# Designing a minibinder for a Hydrogenophaga helix-turn-helix protein

The target was a helix-turn-helix domain-containing protein from Hydrogenophaga.

Target sequence: MRVAEAIETDAKTERELRALSKGRRVQARVQQRARLILLAAQGWRNKDIAEEVKLDRRQVALWRRRFIEGGVQALLQDAPRSGRAPSVTAAVEWYVLRATRDEQPAAGTNWSTRSLAAYLGLSATTVRRVWQRHGIAPHLSARPRR

Starting binder: EDFRSARELLNDFLRTFAEFLEEAGDDDDNEEVRQAGDVFHPMFKRFFRALRASRRDGDPEALREARRILRRLKDEQDDFLQ

The predicted pose of the binder on its target:
Amino acid sequence: MRVAEAIETDAKTERELRALSKGRRVQARVQQRARLILLAAQGWRNKDIAEEVKLDRRQVALWRRRFIEGGVQALLQDAPRSGRAPSVTAAVEWYVLRATRDEQPAAGTNWSTRSLAAYLGLSATTVRRVWQRHGIAPHLSARPRR
Amino acid sequence: EDFRSARELLNDFLRTFAEFLEEAGDDDDNEEVRQAGDVFHPMFKRFFRALRASRRDGDPEALREARRILRRLKDEQDDFLQ
Repeated sequence: MRVAEAIETDAKTERELRALSKGRRVQARVQQRARLILLAAQGWRNKDIAEEVKLDRRQVALWRRRFIEGGVQALLQDAPRSGRAPSVTAAVEWYVLRATRDEQPAAGTNWSTRSLAAYLGLSATTVRRVWQRHGIAPHLSARPRR
Repeated sequence: EDFRSARELLNDFLRTFAEFLEEAGDDDDNEEVRQAGDVFHPMFKRFFRALRASRRDGDPEALREARRILRRLKDEQDDFLQ
């Protein structure tokens, strides 16, 4: 995404965010998140917000998205909503699935696990595992008889 | 300098992109996410091609190419996540 998602708040929400950003009994990271959202609501870019609140730009984008999805309550949670580390498997799955759905082999036939793997620079085993997890069957020019 | 092995570059590349997917979501209905994929998918192809050439042929330029693609991936993600 090249443009930060817009943040719109009503007066009640803005008061809650200001209270969190300045509250003496509020955890420092919650104060930081509240200030981040207030700056986003004023139209600040993620780059400028990151410098102001001392977070990297990816963390700023994360908290903007969480606020859009779950409001002020989402800011009170300590860990990312997913709770998992980013998975290298997800990146490979995205790579394989995007080509599977959106590209065609040069010969005008359907992908096999081997032809797609060669195209993508992966092993056929990797492509096969991704296809199996997602219920994708190889296309054949003729149906095998059982 | 930057003397990371092909394995370390692969892990960094995949982790970097997985962090993007977690943040941006992989919702096919979001046109901005689909358009970002048009930028990143060719980068993946060039990256894996470079790593395979580095391992198969021992070509030091192939490893340097993989490093350049990783830097570009990080730059493009910063631009998309403004």

All structures and changes in binding described here were predicted by a computational model, and none was measured.

## Binder helices 1 and 2

The first variant, E to W at position 32 in helix 2, was predicted to be harmless. E32 had rested against the target's M1, whereas the tryptophan found no lasting partner and the binder moved. The original contact probably mattered little, and the starting design remained the incumbent.

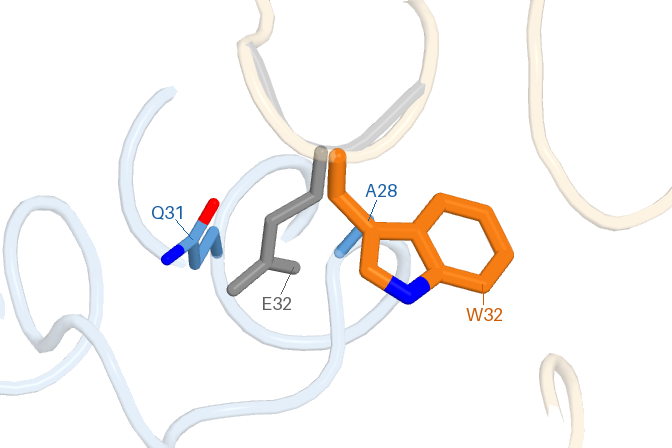
E to W at position 32 near target A28 and Q31, with the old binder overlaid on the new pose (old side chain gray, new one orange, target residues blue). In every panel, a dashed line is a polar contact in that particular model; the text follows the consensus of the predictions, so the two can differ.

Two helix 1 replacements, N to D at position 11 and L to Y at position 21, were together predicted to be harmful. N11 had grazed target V88, and L21 had lain against target W94. The variant could not be placed reliably, leaving either the new charge or the bulkier ring as a possible cause.

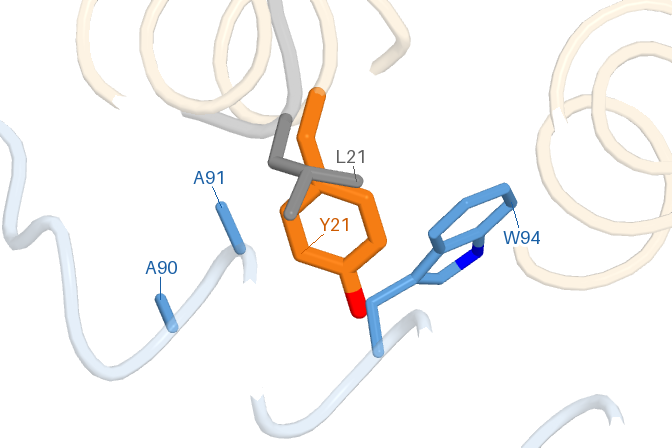
L to Y at position 21, overlaid on the earlier pose, with target A90, A91 and W94.

Combining A to N at position 18 in helix 1 with K to Y at position 45 in helix 2 made no predicted difference. A18 had touched target P86 and S87; the asparagine met A90 and hydrogen-bonded to the backbone of S87 and A91. The tyrosine stayed against target Y119 but lacked lysine's salt bridge to E103. Gains and losses may have cancelled as the binder repositioned.

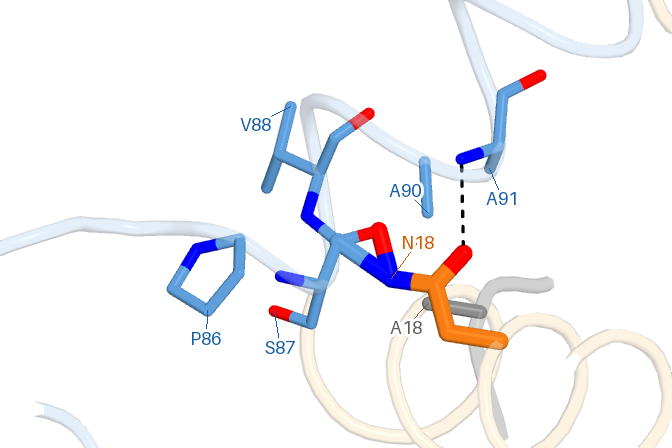
A to N at position 18 with target P86, S87, V88, A90 and A91, the old binder overlaid on the new pose.

## The target surface around W94 and Y95

F to Y at position 44, in helix 2, was predicted to be very harmful. F44 had nestled against target W94 and Y95, and with tyrosine there was no convincing binding arrangement. The extra hydroxyl may not have fitted this aromatic patch.

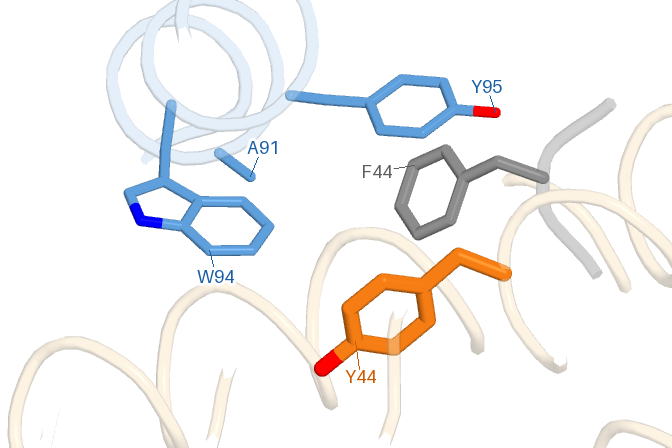
F to Y at position 44 beside target A91, W94 and Y95.

The prediction for F to K at position 44 was also very harmful. Ring contacts with target W94 and Y95 again gave way to an uncertain placement, plausibly because burying a charge there was costly.

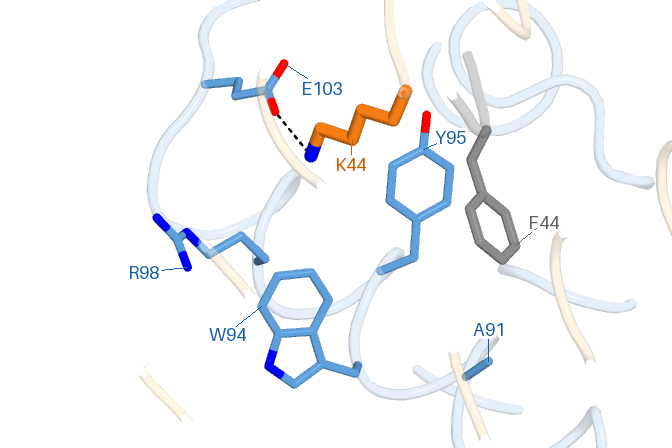
F to K at position 44 with target A91, W94, Y95, R98 and E103.

One helical turn away, H to F at position 41 was predicted to be helpful. H41 had lain among target W94, Y95, R98 and A99, hydrogen-bonding to E103 and the Y95 backbone. Phenylalanine gave up those bonds and the W94 contact but reached L120, while binder K45 lost its salt bridge. A nonpolar ring apparently suited this site more than the polar links did. This variant became the incumbent.

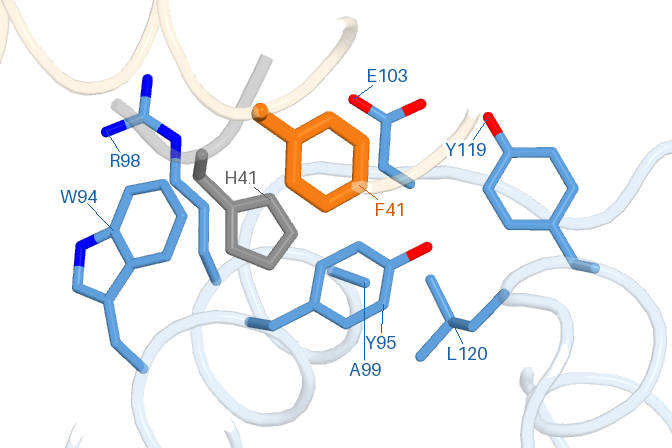
H to F at position 41 among target W94, Y95, R98, A99, E103, Y119 and L120.

E to Q at position 23 in helix 1, paired with F to R at position 48 in helix 2, was predicted to do great harm. E23 had touched target A61, and F48 had covered Y95, G121 and L122. No dependable complex emerged. Putting a charge on that largely nonpolar surface was the likelier cause, though neither replacement was tested alone.

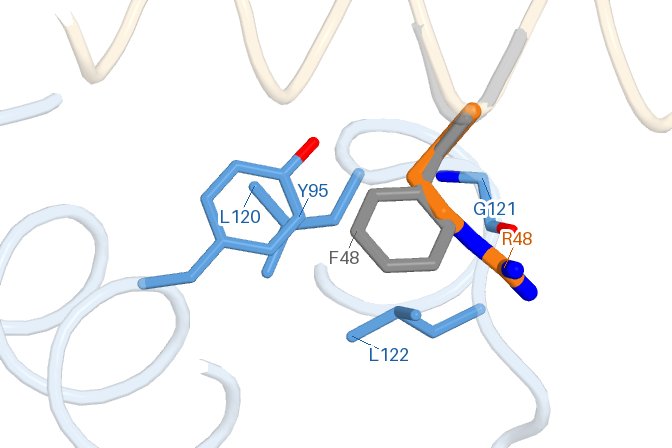
F to R at position 48, overlaid on the earlier pose, with target Y95, L120, G121 and L122.

## The rim near the target's arginines

In helix 1, E to M at position 22 and E to A at position 23 were jointly predicted to be helpful. Like the glutamate before it, M22 only brushed target R65, now along with L62. A23 traded the A61 contact for a hydrogen bond from its backbone to R65, and binder D78 and R34 gained backbone bonds to target R57 and R98, respectively. Shedding two acidic side chains may have let the binder settle more snugly. Both replacements entered the incumbent, with the credit shared.

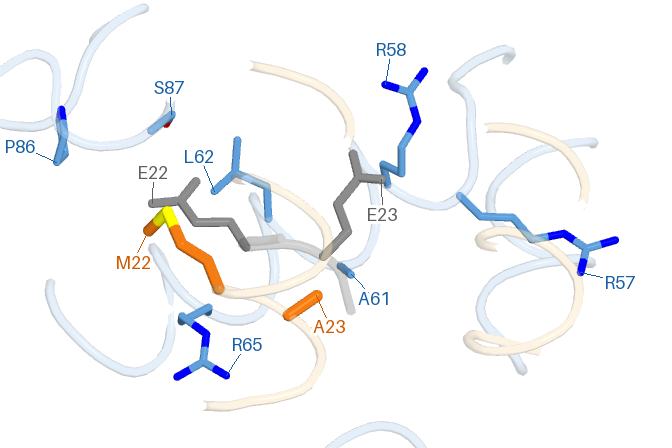
E to M at position 22 and E to A at position 23, with target R57, R58, A61, L62, R65, P86 and S87.

F to D at position 80, in helix 3, proved very harmful in the prediction. F80 had merely skimmed target R2, and aspartate held no consistent contact. The binder moved, separating its L14 from target V92 and its F44 from A91. So faint an original contact hardly explained the damage; F80 may have supported the binder's own fold.

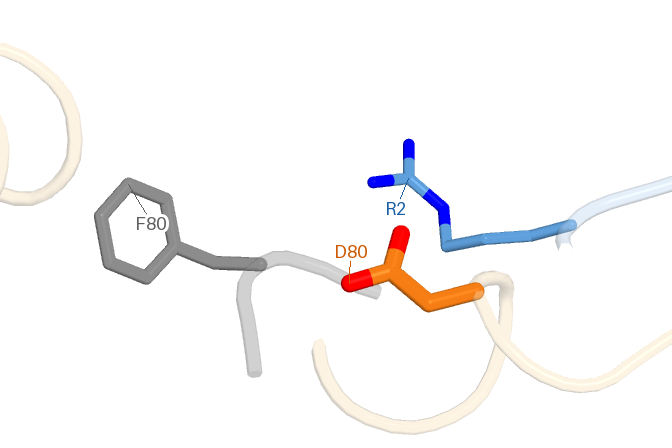
F to D at position 80 near target R2, the old binder overlaid on the new pose.

Next door, D to E at position 79 was predicted to be harmless. A marginal contact with target R57 disappeared, while binder R52 reached target G121 and L122. The replacement kept the charge at what seemed a peripheral site, and the incumbent stood.

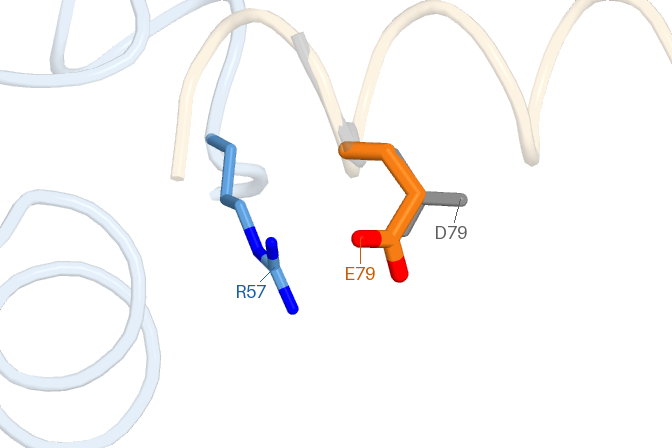
D to E at position 79 near target R57.

## The target helix from A91 to R98

For F to V at position 17, in helix 1, the prediction was very harmful. F17 had spanned target A91 and W94, but valine reached only A91, and binder R34 lost its backbone bond to R98. The shorter side chain probably left a gap beside the tryptophan.

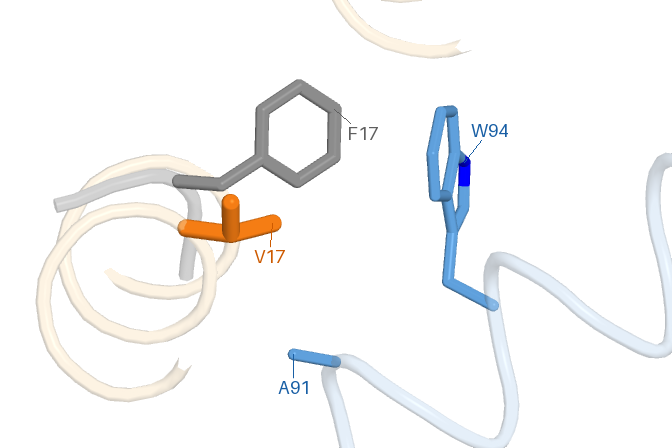
F to V at position 17 beside target A91 and W94.

Another variant joined F to V at position 17 with E to F at position 32, and it too was predicted to be very harmful. Valine again missed target W94. F32 leaned on target E5, replacing faint contacts with M1 and R2, but offered no rescue. Binder D28 also drew near target D102, a potentially repulsive pairing.

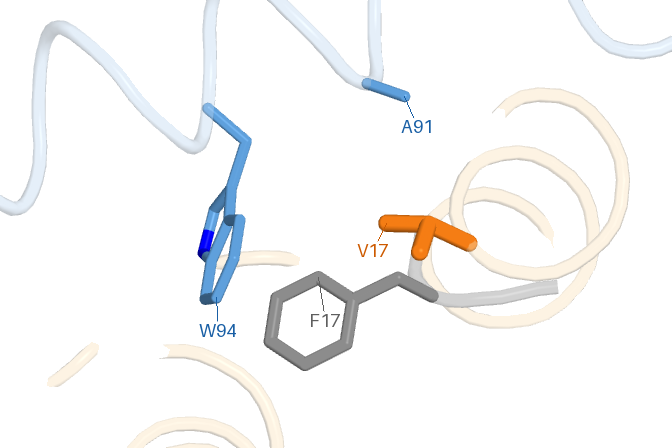
F to V at position 17 in the double variant, with target A91 and W94.

Together, F to Q at position 44 and K to I at position 45 were predicted to be harmless. In a shifted complex, glutamine kept target W94 and Y95 but lost A91, while isoleucine exchanged lysine's hydrogen bonds to Y95 and Y119 for nonpolar contact with both. Position 44 thus did not strictly need a ring. Being uncharged and flexible, glutamine may have fitted where lysine and tyrosine had not, or isoleucine may have compensated. Neither replacement was kept.

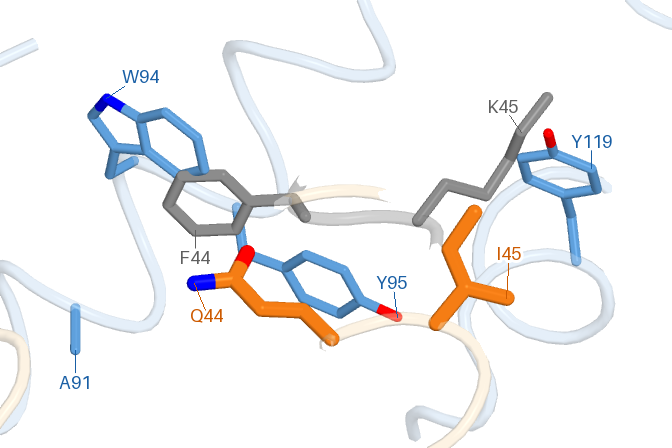
F to Q at position 44 and K to I at position 45, with target A91, W94, Y95 and Y119.

A large predicted harm followed D to W at position 38 in helix 2, made with F to E at position 80. D38 had formed a salt bridge with target R98, which tryptophan only grazed, and E80 lost the faint R2 contact. Since an acid at position 80 had already been damaging alone, the salt bridge's worth remained unclear.

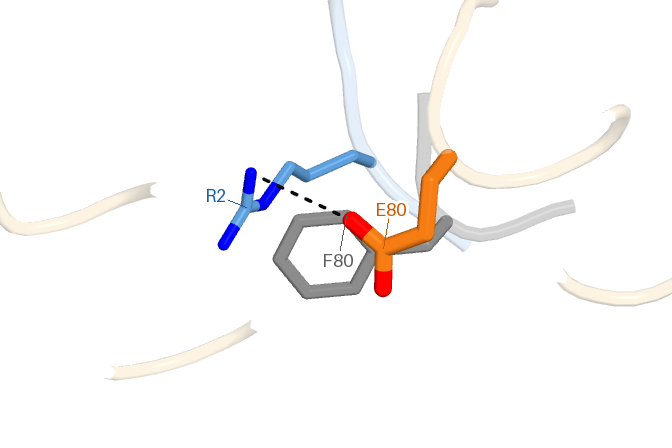
F to E at position 80 near target R2.

## The target surface around Y119 and G121

R to H at position 49, in helix 2, was predicted to be helpful. R49 had hydrogen-bonded to the backbone of target Y119. Histidine kept that bond, added one to the G121 backbone and lay against L120 and G121, although binder D78 lost its bond to R57. A compact polar ring seemed to suit this accessible stretch of backbone, and the variant took over as the incumbent.

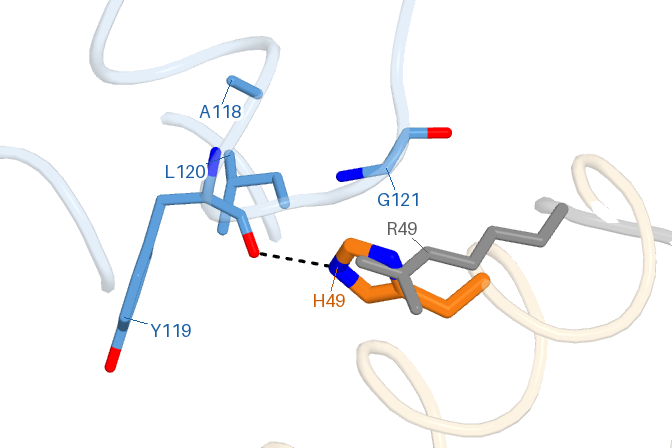
R to H at position 49 with target A118, Y119, L120 and G121.

K to L at position 45 came out as harmless in the prediction. Lysine's hydrogen bonds to target Y95 and Y119 gave way to nonpolar contact with both and with L120, apparently an even trade. Lysine stayed.

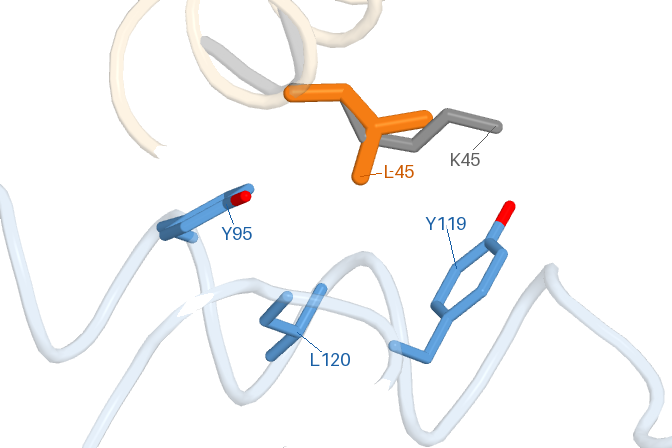
K to L at position 45 with target Y95, Y119 and L120, the old binder overlaid on the new pose.

K to R at position 45 was likewise predicted to be harmless. With the binder repositioned, arginine lay against target Y95 and Y119 and hydrogen-bonded to the Y119 backbone. Contact with these tyrosines, shared by the incumbent's lysine in part, seemed to matter more than charge.

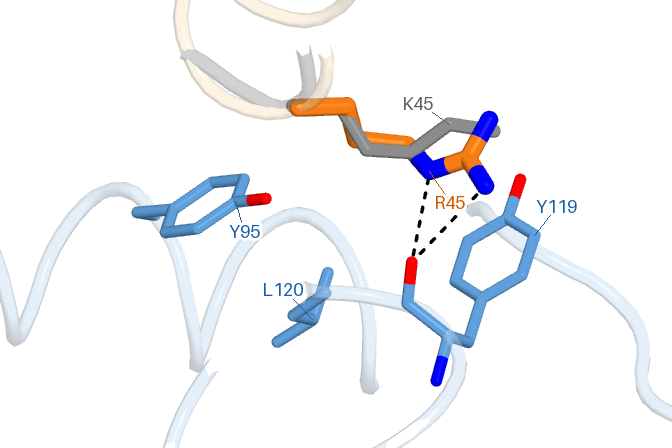
K to R at position 45 with target Y95, Y119 and L120, the old binder overlaid on the new pose.

F to W at position 41 was predicted to be harmful. Tryptophan kept all of phenylalanine's partners, added target W94 and Y119, and hydrogen-bonded to the Y95 backbone. Those contacts did not explain the decline, though the larger ring may have crowded the site. Phenylalanine was retained.

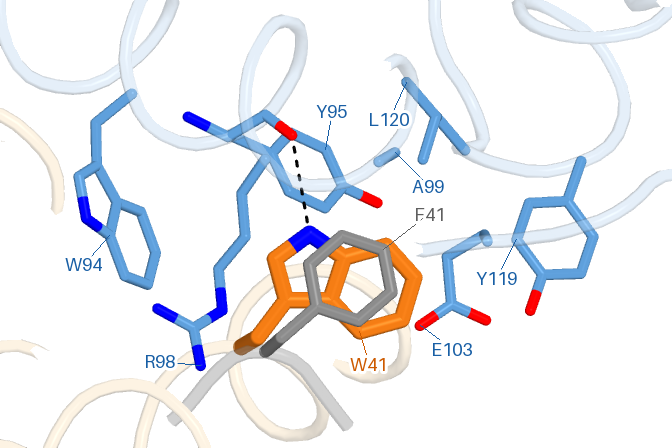
F to W at position 41 among target W94, Y95, R98, A99, E103, Y119 and L120.

## What this target wants

The best design carried M22, A23, F41 and H49. Its modelled interface was confident, and its predicted binding far better than the starting design's.

Final binder: EDFRSARELLNDFLRTFAEFLMAAGDDDDNEEVRQAGDVFFPMFKRFFHALRASRRDGDPEALREARRILRRLKDEQDDFLQ

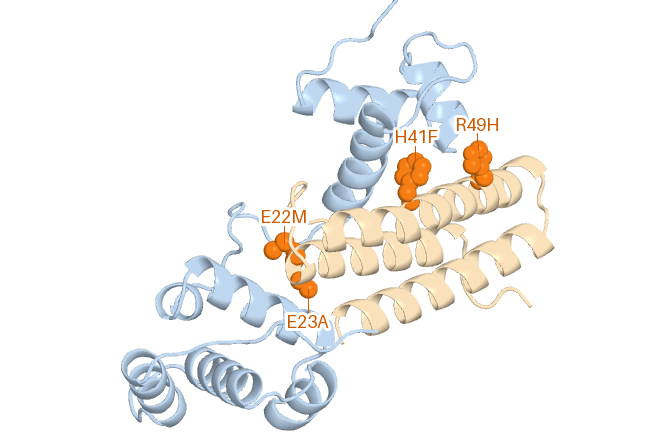
The final complex, with the target pale blue, the binder pale orange and side chains that differ from the start as orange spheres.

The predictions favored a largely nonpolar binder face, with L14, F17, L21, F41, F44 and F48 covering the target from V88 to A99 and around L120 to L122. Position 17 needed enough reach to meet W94, and position 41 preferred phenylalanine to histidine or tryptophan. Phenylalanine was the safest choice at 44, while 45 accepted varied side chains against Y119.

At the edges, the predictions favored histidine at 49 to bond with the target's backbone, and the uncharged methionine and alanine pair at 22 and 23. Binder D38 and R34 supplied complementary charges for target R98 and D102, though their value was never isolated.

The replacements to avoid were valine at 17, tyrosine or lysine at 44, an acid at 80 despite its slight target contact and, less certainly, arginine at 48.